Mutating a nanobody against Nitrosomonas glutaredoxin 2

A phenylalanine sits on one strand of glutaredoxin 2 from Nitrosomonas, in a patch of hydrophobic side chains bordered by charged ones. That patch was the site for a designed nanobody, which a script mutated repeatedly, always building on the running best. The structures and binding effects described here may be plausible, but all were computed and none was measured.

Target sequence: MNNRAELRKLIVYGREGCHLCEDMIASLGDLQKEFRFEFVVINIDKDENLTRLYNERVPVLFAVKEKKELCHYFLDLEAFNAYLA

Starting nanobody: ELQLVESGGGLVQAGGSLTVSCAASGSTTNVLAMGWSRQAPGKERELVAEIYSAGYTEYADTVKGRFTISRDNAKNTLYLQMNSLKPEDTAMYYCAATKPRPGGRDVITYWGQGTQVTVSG

Co-folded model of the target and the binder:
Amino acid sequence: MNNRAELRKLIVYGREGCHLCEDMIASLGDLQKEFRFEFVVINIDKDENLTRLYNERVPVLFAVKEKKELCHYFLDLEAFNAYLA
Amino acid sequence: ELQLVESGGGLVQAGGSLTVSCAASGSTTNVLAMGWSRQAPGKERELVAEIYSAGYTEYADTVKGRFTISRDNAKNTLYLQMNSLKPEDTAMYYCAATKPRPGGRDVITYWGQGTQVTVSG
């Protein structure tokens, strides 16, 4: 499958010691075996603005180009598949 | 409320360097990302570079390796260092900042008025 022109980039806003964050990151890693996308993990505790925004919301999955939150707390596979379609 | 003021544009010879700045004031909390876009006459505005609050950056392919975005949080100032400038980089450069929309999943984008960069040669 030749989807190079549609490589999507995501951010996971999370924090160290966050079990839900670890679960979302692991799920995204597994999905990379089947779908073409990249993601980076950003630790919200390294920036006061991020902590203020997301302290009680992590993990947050954010689509970089679209400037849009896809889901938070748990990976929403329906939203994720719709985003990649 | 959130105000963005660009400065540092000017005339520079091809191959030269220039730094443009963007001072943010007013409602500067909860800014998710800041970035630079540019618009040349007769063309659409295009994203040049963007930096997120934790230092994650994105660059347009046309400027990778030549431009560097950075932010000084203490001064609420965004910078774009432009090296190896080409005539094709001639454009009005606009500062942008994004905040999450309260109650929504998208963002609100704030724009400055722009600073002109002209590359001769």
């Amino acid at each position: 499958m030749n989807n190079r022109a549609e490589l999507r980039k995501l951010i996971v806003y999370g924090r160290e010691g966050c079990h839900l964050c670890e679960d979302m990151i692991a799920s995204l890693g597994d999905l990379q075996k089947e779908f073409r996308f990249e993601f980076v993990v950003i630790n919200i505790d390294k920036d006061e603005n991020l902590t203020r925004l997301y302290n009680e919301r992590v993990p947050v999955l954010f689509a970089v180009k679209e400037k849009k939150e896809l889901c938070h707390y748990f990976l929403d596979l329906e939203a994720f598949n719709a985003y990649l379609a | 409320e959130l105000q963005l003021v660009e400065s540092g544009g000017g005339l520079v010879q091809a191959g030269g360097s220039l730094t443009v700045s963007c001072a943010a004031s007013g409602s500067t909390t909860n800014v998710l990302a800041m970035g630079w876009s540019r618009q040349a006459p007769g063309k659409e505005r295009e994203l040049v570079a963007e930096i997120y609050s934790a230092g994650y950056t994105e660059y347009a392919d046309t400027v990778k390796g030549r431009f560097t975005i950075s932010r000084d949080n203490a001064k609420n100032t965004l910078y774009l260092q432009m090296n190896s400038l080409k005539p094709e980089d001639t454009a009005m450069y606009y500062c942008a900042a994004t905040k999450p929309r309260p109650g929504g999943r998208d963002v609100i984008t704030y724009w400055g008025q722009g600073t002109q960069v002209t590359v001769s040669g």

Numbering runs sequentially along each chain and follows no antibody scheme. Target residues are labelled as such, and all others belong to the nanobody.

In the starting model, Leu32 of CDR1 lay against target Tyr13, Tyr54 and that phenylalanine, Phe62. In CDR2, Tyr52 and Tyr56 covered the strands around target Ile11, while Glu50 and Glu58 formed salt bridges with target Lys67 and Lys9, respectively. CDR3 reached target Glu69 and Leu70 through Arg105.

The first mutant carried Pro100Leu in CDR3, and it ranked lower than the starting design. Leucine kept proline's contact with target Leu53 and also reached target Tyr54. Nearby, Arg105 gained a salt bridge to target Glu69 but lost its hydrogen bonds to the target backbone. The rigid proline may have helped hold the loop in place.

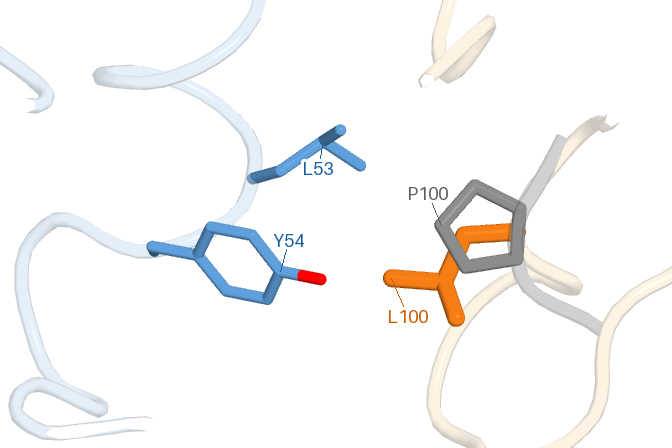
Pro100Leu, with the old side chain in gray, the new one in orange, and target Leu53 and Tyr54 in blue. The close-ups each come from a single predicted structure, whose polar contacts are dashed; some don't hold up in repeat predictions, and the text doesn't count them.

Tyr56Leu, Pro100Gly and Arg105Pro together reduced predicted binding. Leu56 only grazed the target strands, and Gly100 hardly reached target Leu53. Pro105 still lay against target Glu69, but the hydrogen bonds were gone, as fits a residue with no backbone NH or polar side chain. Any of these losses could have mattered.

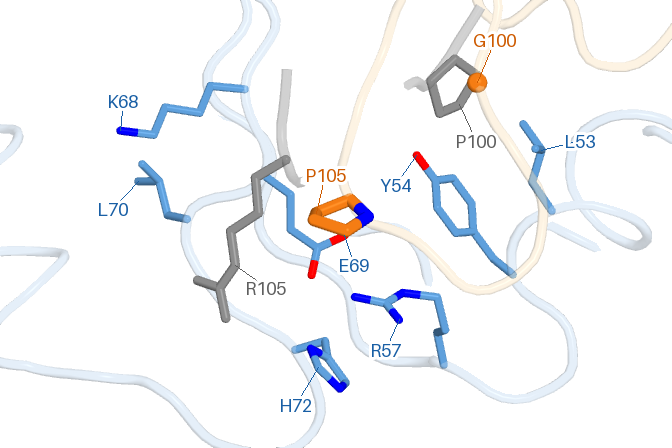
Arg105Pro and Pro100Gly, shown with target Leu53, Arg57, Glu69 and Leu70.

With Tyr56Phe, Arg105His and Val107Met, predicted affinity fell sharply. Phe56 and Met107 preserved their predecessors' contacts, whereas His105 left target Glu69 and Leu70 to hydrogen bond with target Arg57. Losing that hold on the strand was a likely cause, although the histidine was never tried alone.

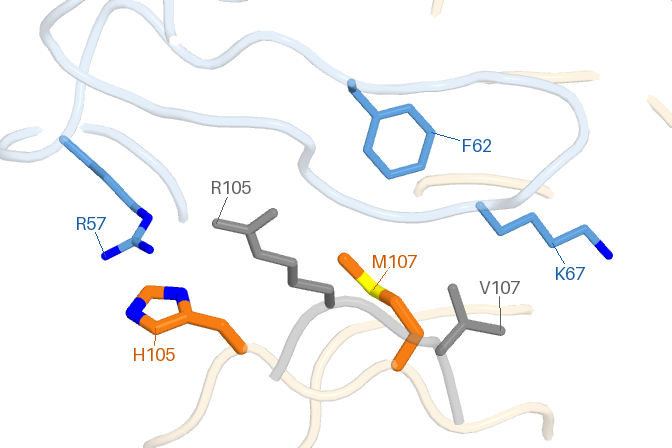
Arg105His and Val107Met near target Arg57, Phe62 and Lys67, with the old binder laid onto the new pose.

Leu32Lys, a single mutation in CDR1, ranked far lower. Leucine had nestled among the rings of target Tyr13, Tyr54 and Phe62, and the mutant could not be placed reliably on the target. Burying a charged amine in that hydrophobic spot was probably too costly.

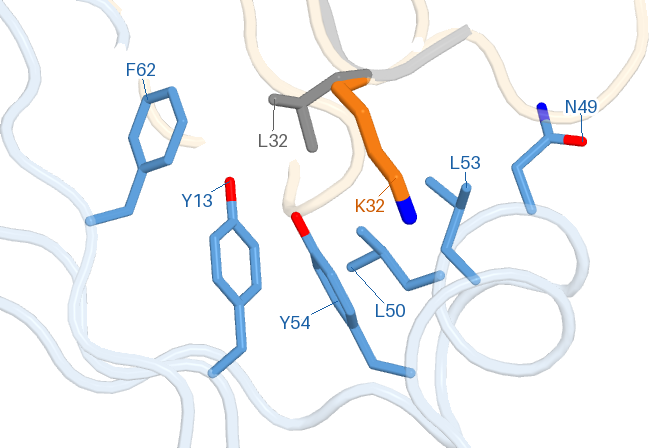
Leu32Lys laid onto the earlier pose, among target Tyr13, Tyr54 and Phe62.

The mutant combining Leu32Ile, Tyr56Leu and Arg105Lys underperformed in silico. Ile32 retained only target Phe62, and Leu56 only target Ile11. Lys105 kept the backbone pairing with target Glu69 but lacked arginine's hydrogen bond to target Leu70. Each swap preserved hydrophobicity or charge, yet each shed contacts, suggesting that shape mattered too.

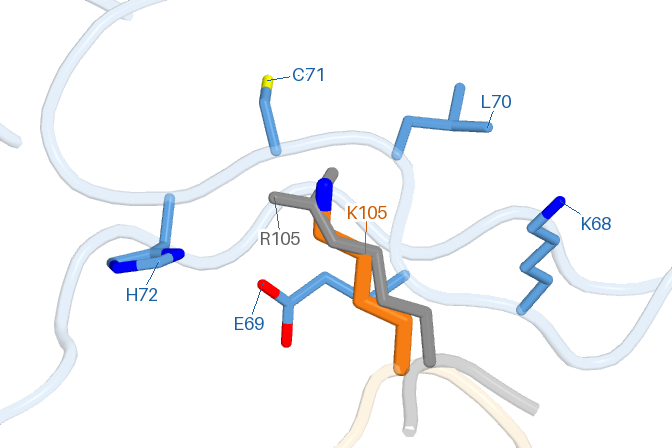
Arg105Lys alongside the target stretch from Lys68 to His72.

Ser53Leu, Thr98Val and Pro100Asn gave what was expected to be a weaker binder. In CDR2, Leu53 added target Asn49 to serine's contacts with target Asp47 and Leu50. In CDR3, Val98 settled against target Lys67, and Asn100 stayed on target Leu53. The contacts did not explain the decline.

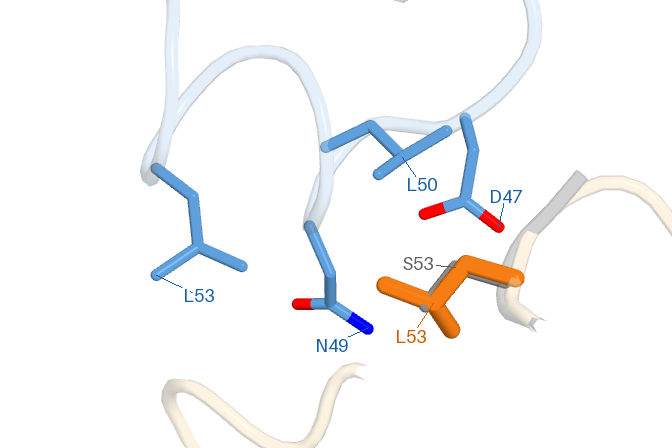
Ser53Leu beside target Asp47, Asn49, Leu50 and Leu53.

Ser53Asn alone greatly reduced predicted binding. Serine had fitted against target Asp47 and Leu50, where a loop meets a helix. The mutant docked differently, with Asn53 making a backbone hydrogen bond to target Glu38. The original arrangement apparently accommodated even this modestly larger side chain poorly.

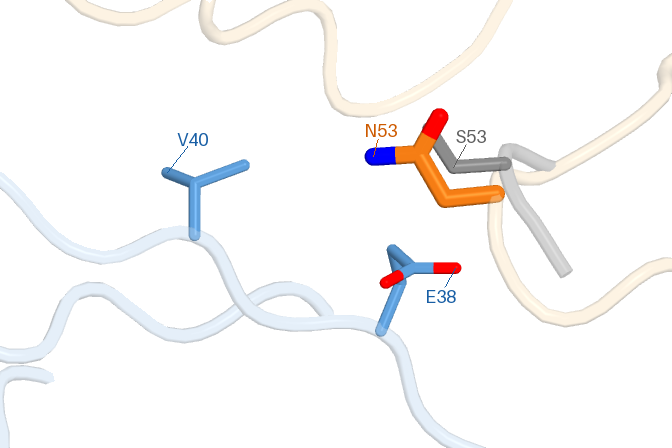
Ser53Asn near target Glu38 and Val40, with the old binder superimposed on the new pose.

Predicted affinity fell steeply with Tyr56Arg. The tyrosine had covered target Ile11 and Val40, and with arginine there the model found no convincing way to dock. A flexible, charged side chain was presumably a poor substitute for a ring on these nonpolar strand residues.

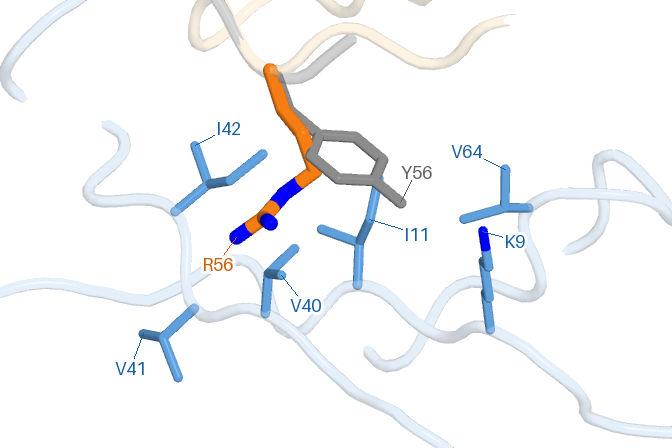
Tyr56Arg placed on the earlier pose, with target Lys9, Ile11, Val40 and Ile42.

Glu58Leu, in CDR2, improved predicted binding and became the running best. Leucine gave up the salt bridge to target Lys9 but still rested against that residue. Elsewhere, Ser53 gained a hydrogen bond to target Asp47, and Tyr52 lost touch with target Phe62. Exposed salt bridges often contribute little because water competes for both charges, so leucine may have done better by lying along the lysine's hydrocarbon stem.

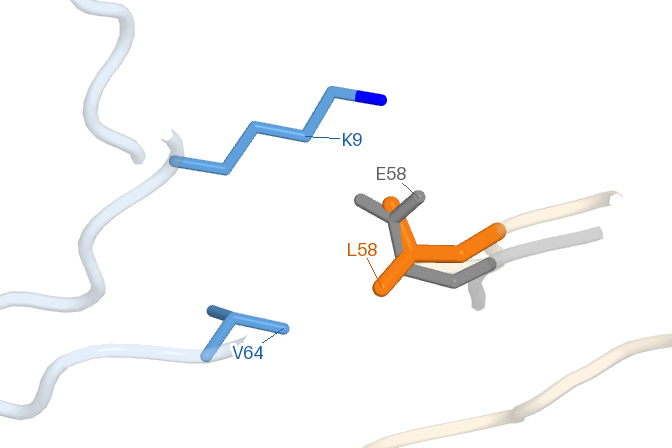
Glu58Leu next to target Lys9 and Val64.

Added on top of Glu58Leu, the mutations Thr28Asn, Thr29Met and Ala54Val ranked lower. Positions 28 and 29 in CDR1 were marginal to the interface both before and after. Val54 made firmer contact with target Ile42, but Leu32 slipped off target Leu53, and Ser53 no longer pressed against target Asp47. The added bulk may have nudged these residues away.

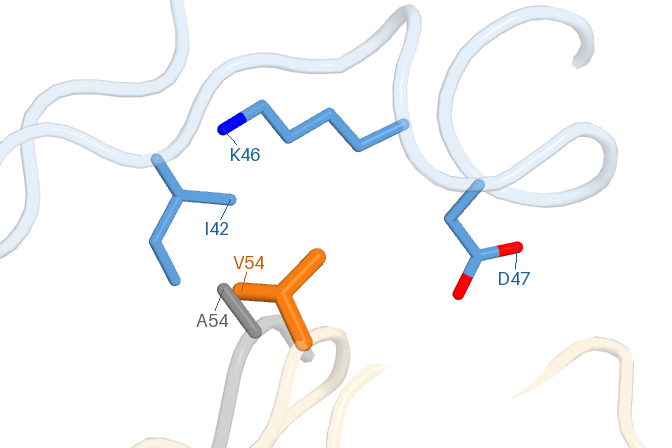
Ala54Val with target Ile42, Lys46 and Asp47.

Asn30Ser, Tyr52Gln and Ser53Met jointly reduced predicted binding. Position 30 lost its backbone hydrogen bond to target Asn49, Gln52 traded target Ile11 and Val64 for target Ile42, and Met53 merely brushed target Asp47. The nanobody shifted, drawing Leu32 away from target Leu53, Tyr54 and Phe62. No single mutation could be blamed.

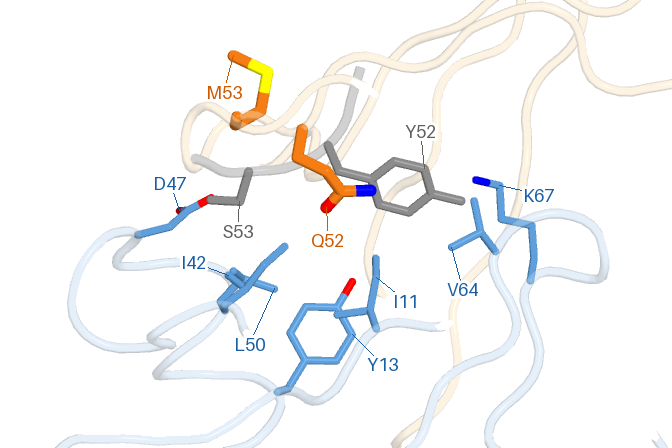
Tyr52Gln and Ser53Met among target Ile11, Ile42, Asp47 and Val64.

A mutant with Asn30Asp, Leu32Phe and Ser53Lys was expected to be a much weaker binder. In a shifted pose, Phe32 lay on target Asn49, Leu50 and Leu53, away from the aromatic rings that leucine had touched. The hydrogen bonds at positions 30 and 53 disappeared, and Tyr56 came off target Ile11 and Val40. The larger side chains may not have fitted the original arrangement.

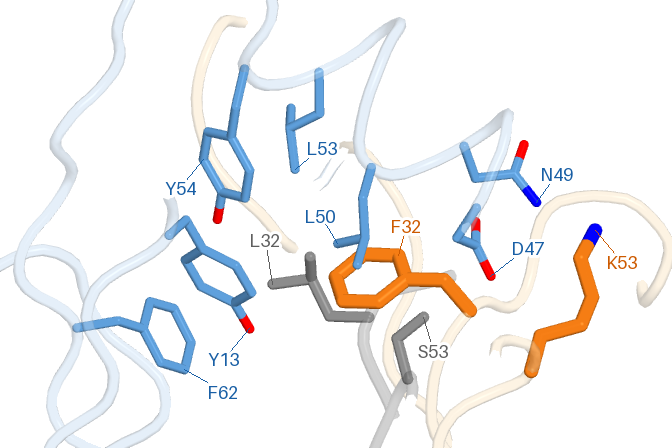
Leu32Phe and Ser53Lys, shown with target Asp47, Leu50, Leu53, Tyr54 and Phe62.

Thr29Ser, Ser53Thr and Arg105Lys, all conservative swaps, underperformed by a wide margin in silico. Position 29 stayed peripheral, but Thr53 lacked serine's hydrogen bond to target Asp47, and Lys105 only skimmed the strand that arginine had held. Asn30 also lost its backbone hydrogen bond to target Asn49. These polar losses across the CDRs probably added up.

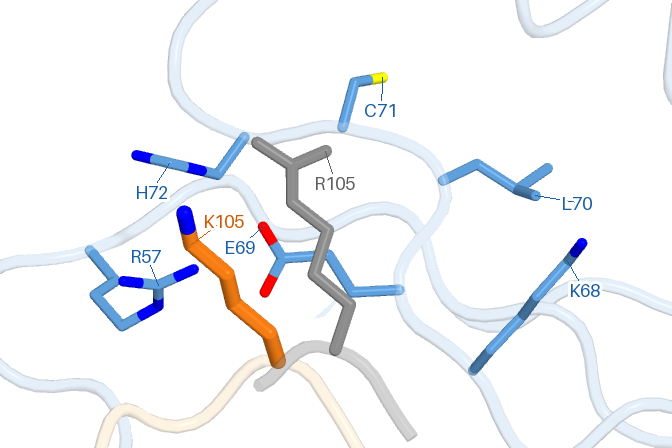
Arg105Lys with target Arg57, Lys68, Glu69 and Leu70.

Tyr56Met ranked far below the running best. No dependable pose emerged, so there were no new contacts to compare. Since methionine is nonpolar, the result suggested that hydrophobicity alone could not replace tyrosine's broad, rigid ring over target Ile11 and Val40.

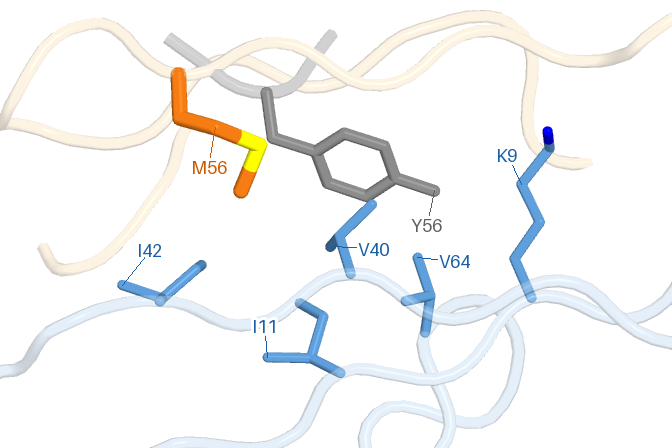
Tyr56Met overlaid on the earlier pose, near target Ile11, Val40 and Ile42.

With Ser53Arg, predicted affinity fell. Arginine replaced serine's hydrogen bond to target Asp47 with a salt bridge and also reached target Asn49, while Asn30 lost its backbone hydrogen bond to that asparagine. The charge match apparently did not repay the cost of fitting in a long side chain.

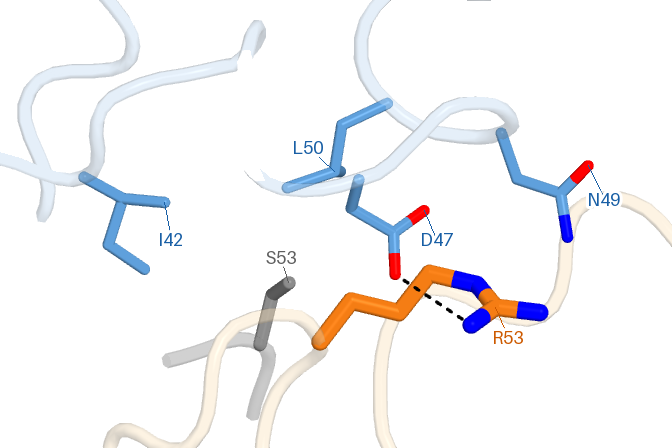
Ser53Arg beside target Asp47, Asn49 and Leu50.

The combination of Tyr52Phe, Gly104Thr and Val107Thr outperformed the running best in silico and was carried forward with Glu58Leu. Phe52 kept target Ile11 and Val64 and added target Lys67. Thr107, similar in shape to valine but bearing a hydroxyl, stayed on target Phe62 and Lys67 and gained a hydrogen bond to that lysine's backbone. Position 104 made no lasting contact before or after.

Elsewhere, Asn30 gained a hydrogen bond to target Arg52, and Ala54 formed a backbone hydrogen bond to target Asp47 as Ser53 let go of it. Positions 52 and 107 both offered plausible explanations, but none of these mutations was tested separately.

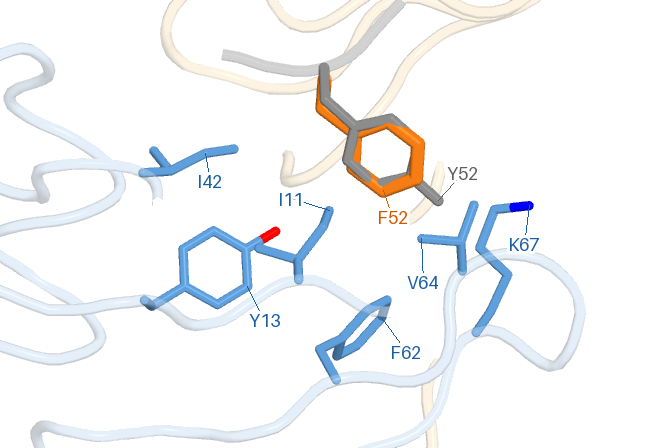
Tyr52Phe among target Ile11, Phe62, Val64 and Lys67.

Ser53Lys, Tyr56Glu and Thr107Glu strongly reduced predicted binding. Lys53 formed a salt bridge with target Asp47, and Glu107 hydrogen bonded to target Tyr13. However, Glu56 lost target Ile11 and Val40, the pose moved, and Asn30 lost its grip on the target helix. The new polar contacts seemed unable to make up for those losses.

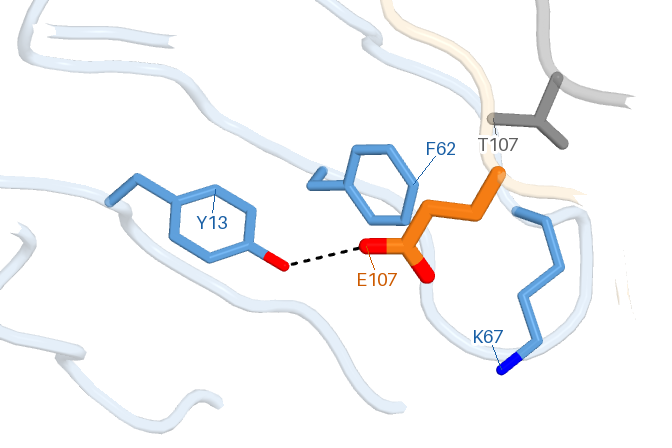
Thr107Glu with target Tyr13, Phe62 and Lys67.

Tyr56Leu, this time on its own, ranked lower. Leucine held on to target Ile11 and Ile42 but not target Val40, with no contact changes elsewhere. It probably covered too little of the surface that the tyrosine had spanned.

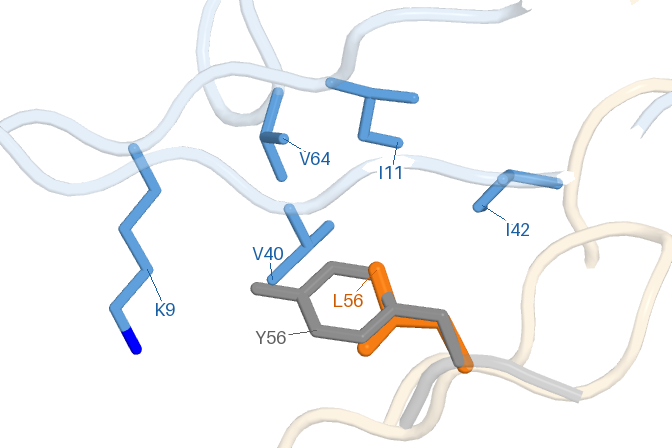
Tyr56Leu over target Ile11, Val40 and Ile42.

With Leu32Phe, Glu50Ser and Ser53Asp, predicted affinity fell a long way. The mutant had no trustworthy pose, so any explanation was tentative. It enlarged the side chain facing target Phe62, removed the salt bridge partner of target Lys67, and put a negative charge near target Asp47.

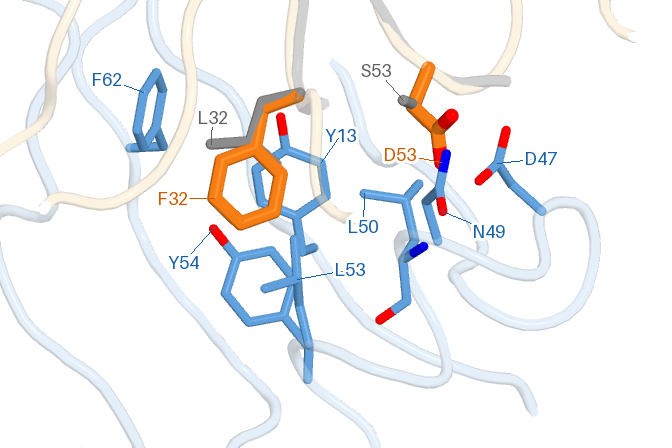
Leu32Phe and Ser53Asp laid onto the earlier pose, with target Asp47, Leu50, Tyr54 and Phe62.

The best design overall carried Tyr52Phe, Glu58Leu, Gly104Thr and Val107Thr. It ranked far higher than the starting nanobody, and its interface was predicted with confidence.

Final nanobody: ELQLVESGGGLVQAGGSLTVSCAASGSTTNVLAMGWSRQAPGKERELVAEIFSAGYTLYADTVKGRFTISRDNAKNTLYLQMNSLKPEDTAMYYCAATKPRPGTRDTITYWGQGTQVTVSG

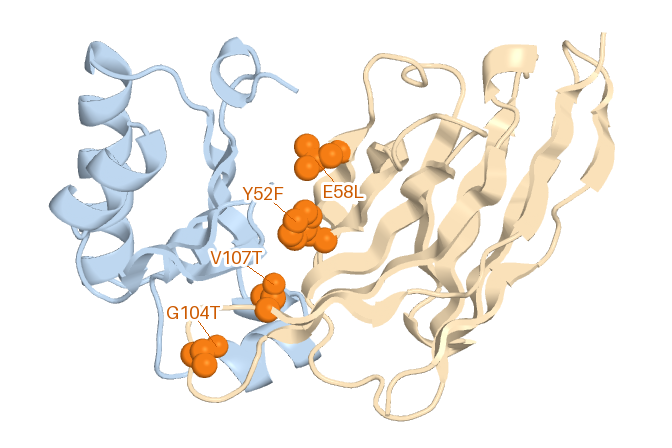
The final complex, with the target in pale blue, the nanobody in pale orange, and the side chains that differ from the start as orange spheres.

Against this target, the predictions favored a closely fitted hydrophobic core. That meant leucine at position 32 against target Leu53, Tyr54 and Phe62, an aromatic ring at 52 over target Ile11 and Val64, and tyrosine at 56 across target Ile11, Val40 and Ile42. They also favored a small serine at 53, proline at 100, and leucine over glutamate at 58 beside target Lys9.

Around that core, the preferred design held the target helix through Asn30, paired Glu50 with target Lys67, and hydrogen bonded to the target backbone through Arg105 and Thr107. Those choices, like Phe52, were less certain, because the positions changed only alongside others. The predictions argued against putting a charge at 32 or 56, removing the ring at 56, enlarging 53, or giving up backbone hydrogen bonds for an extra salt bridge.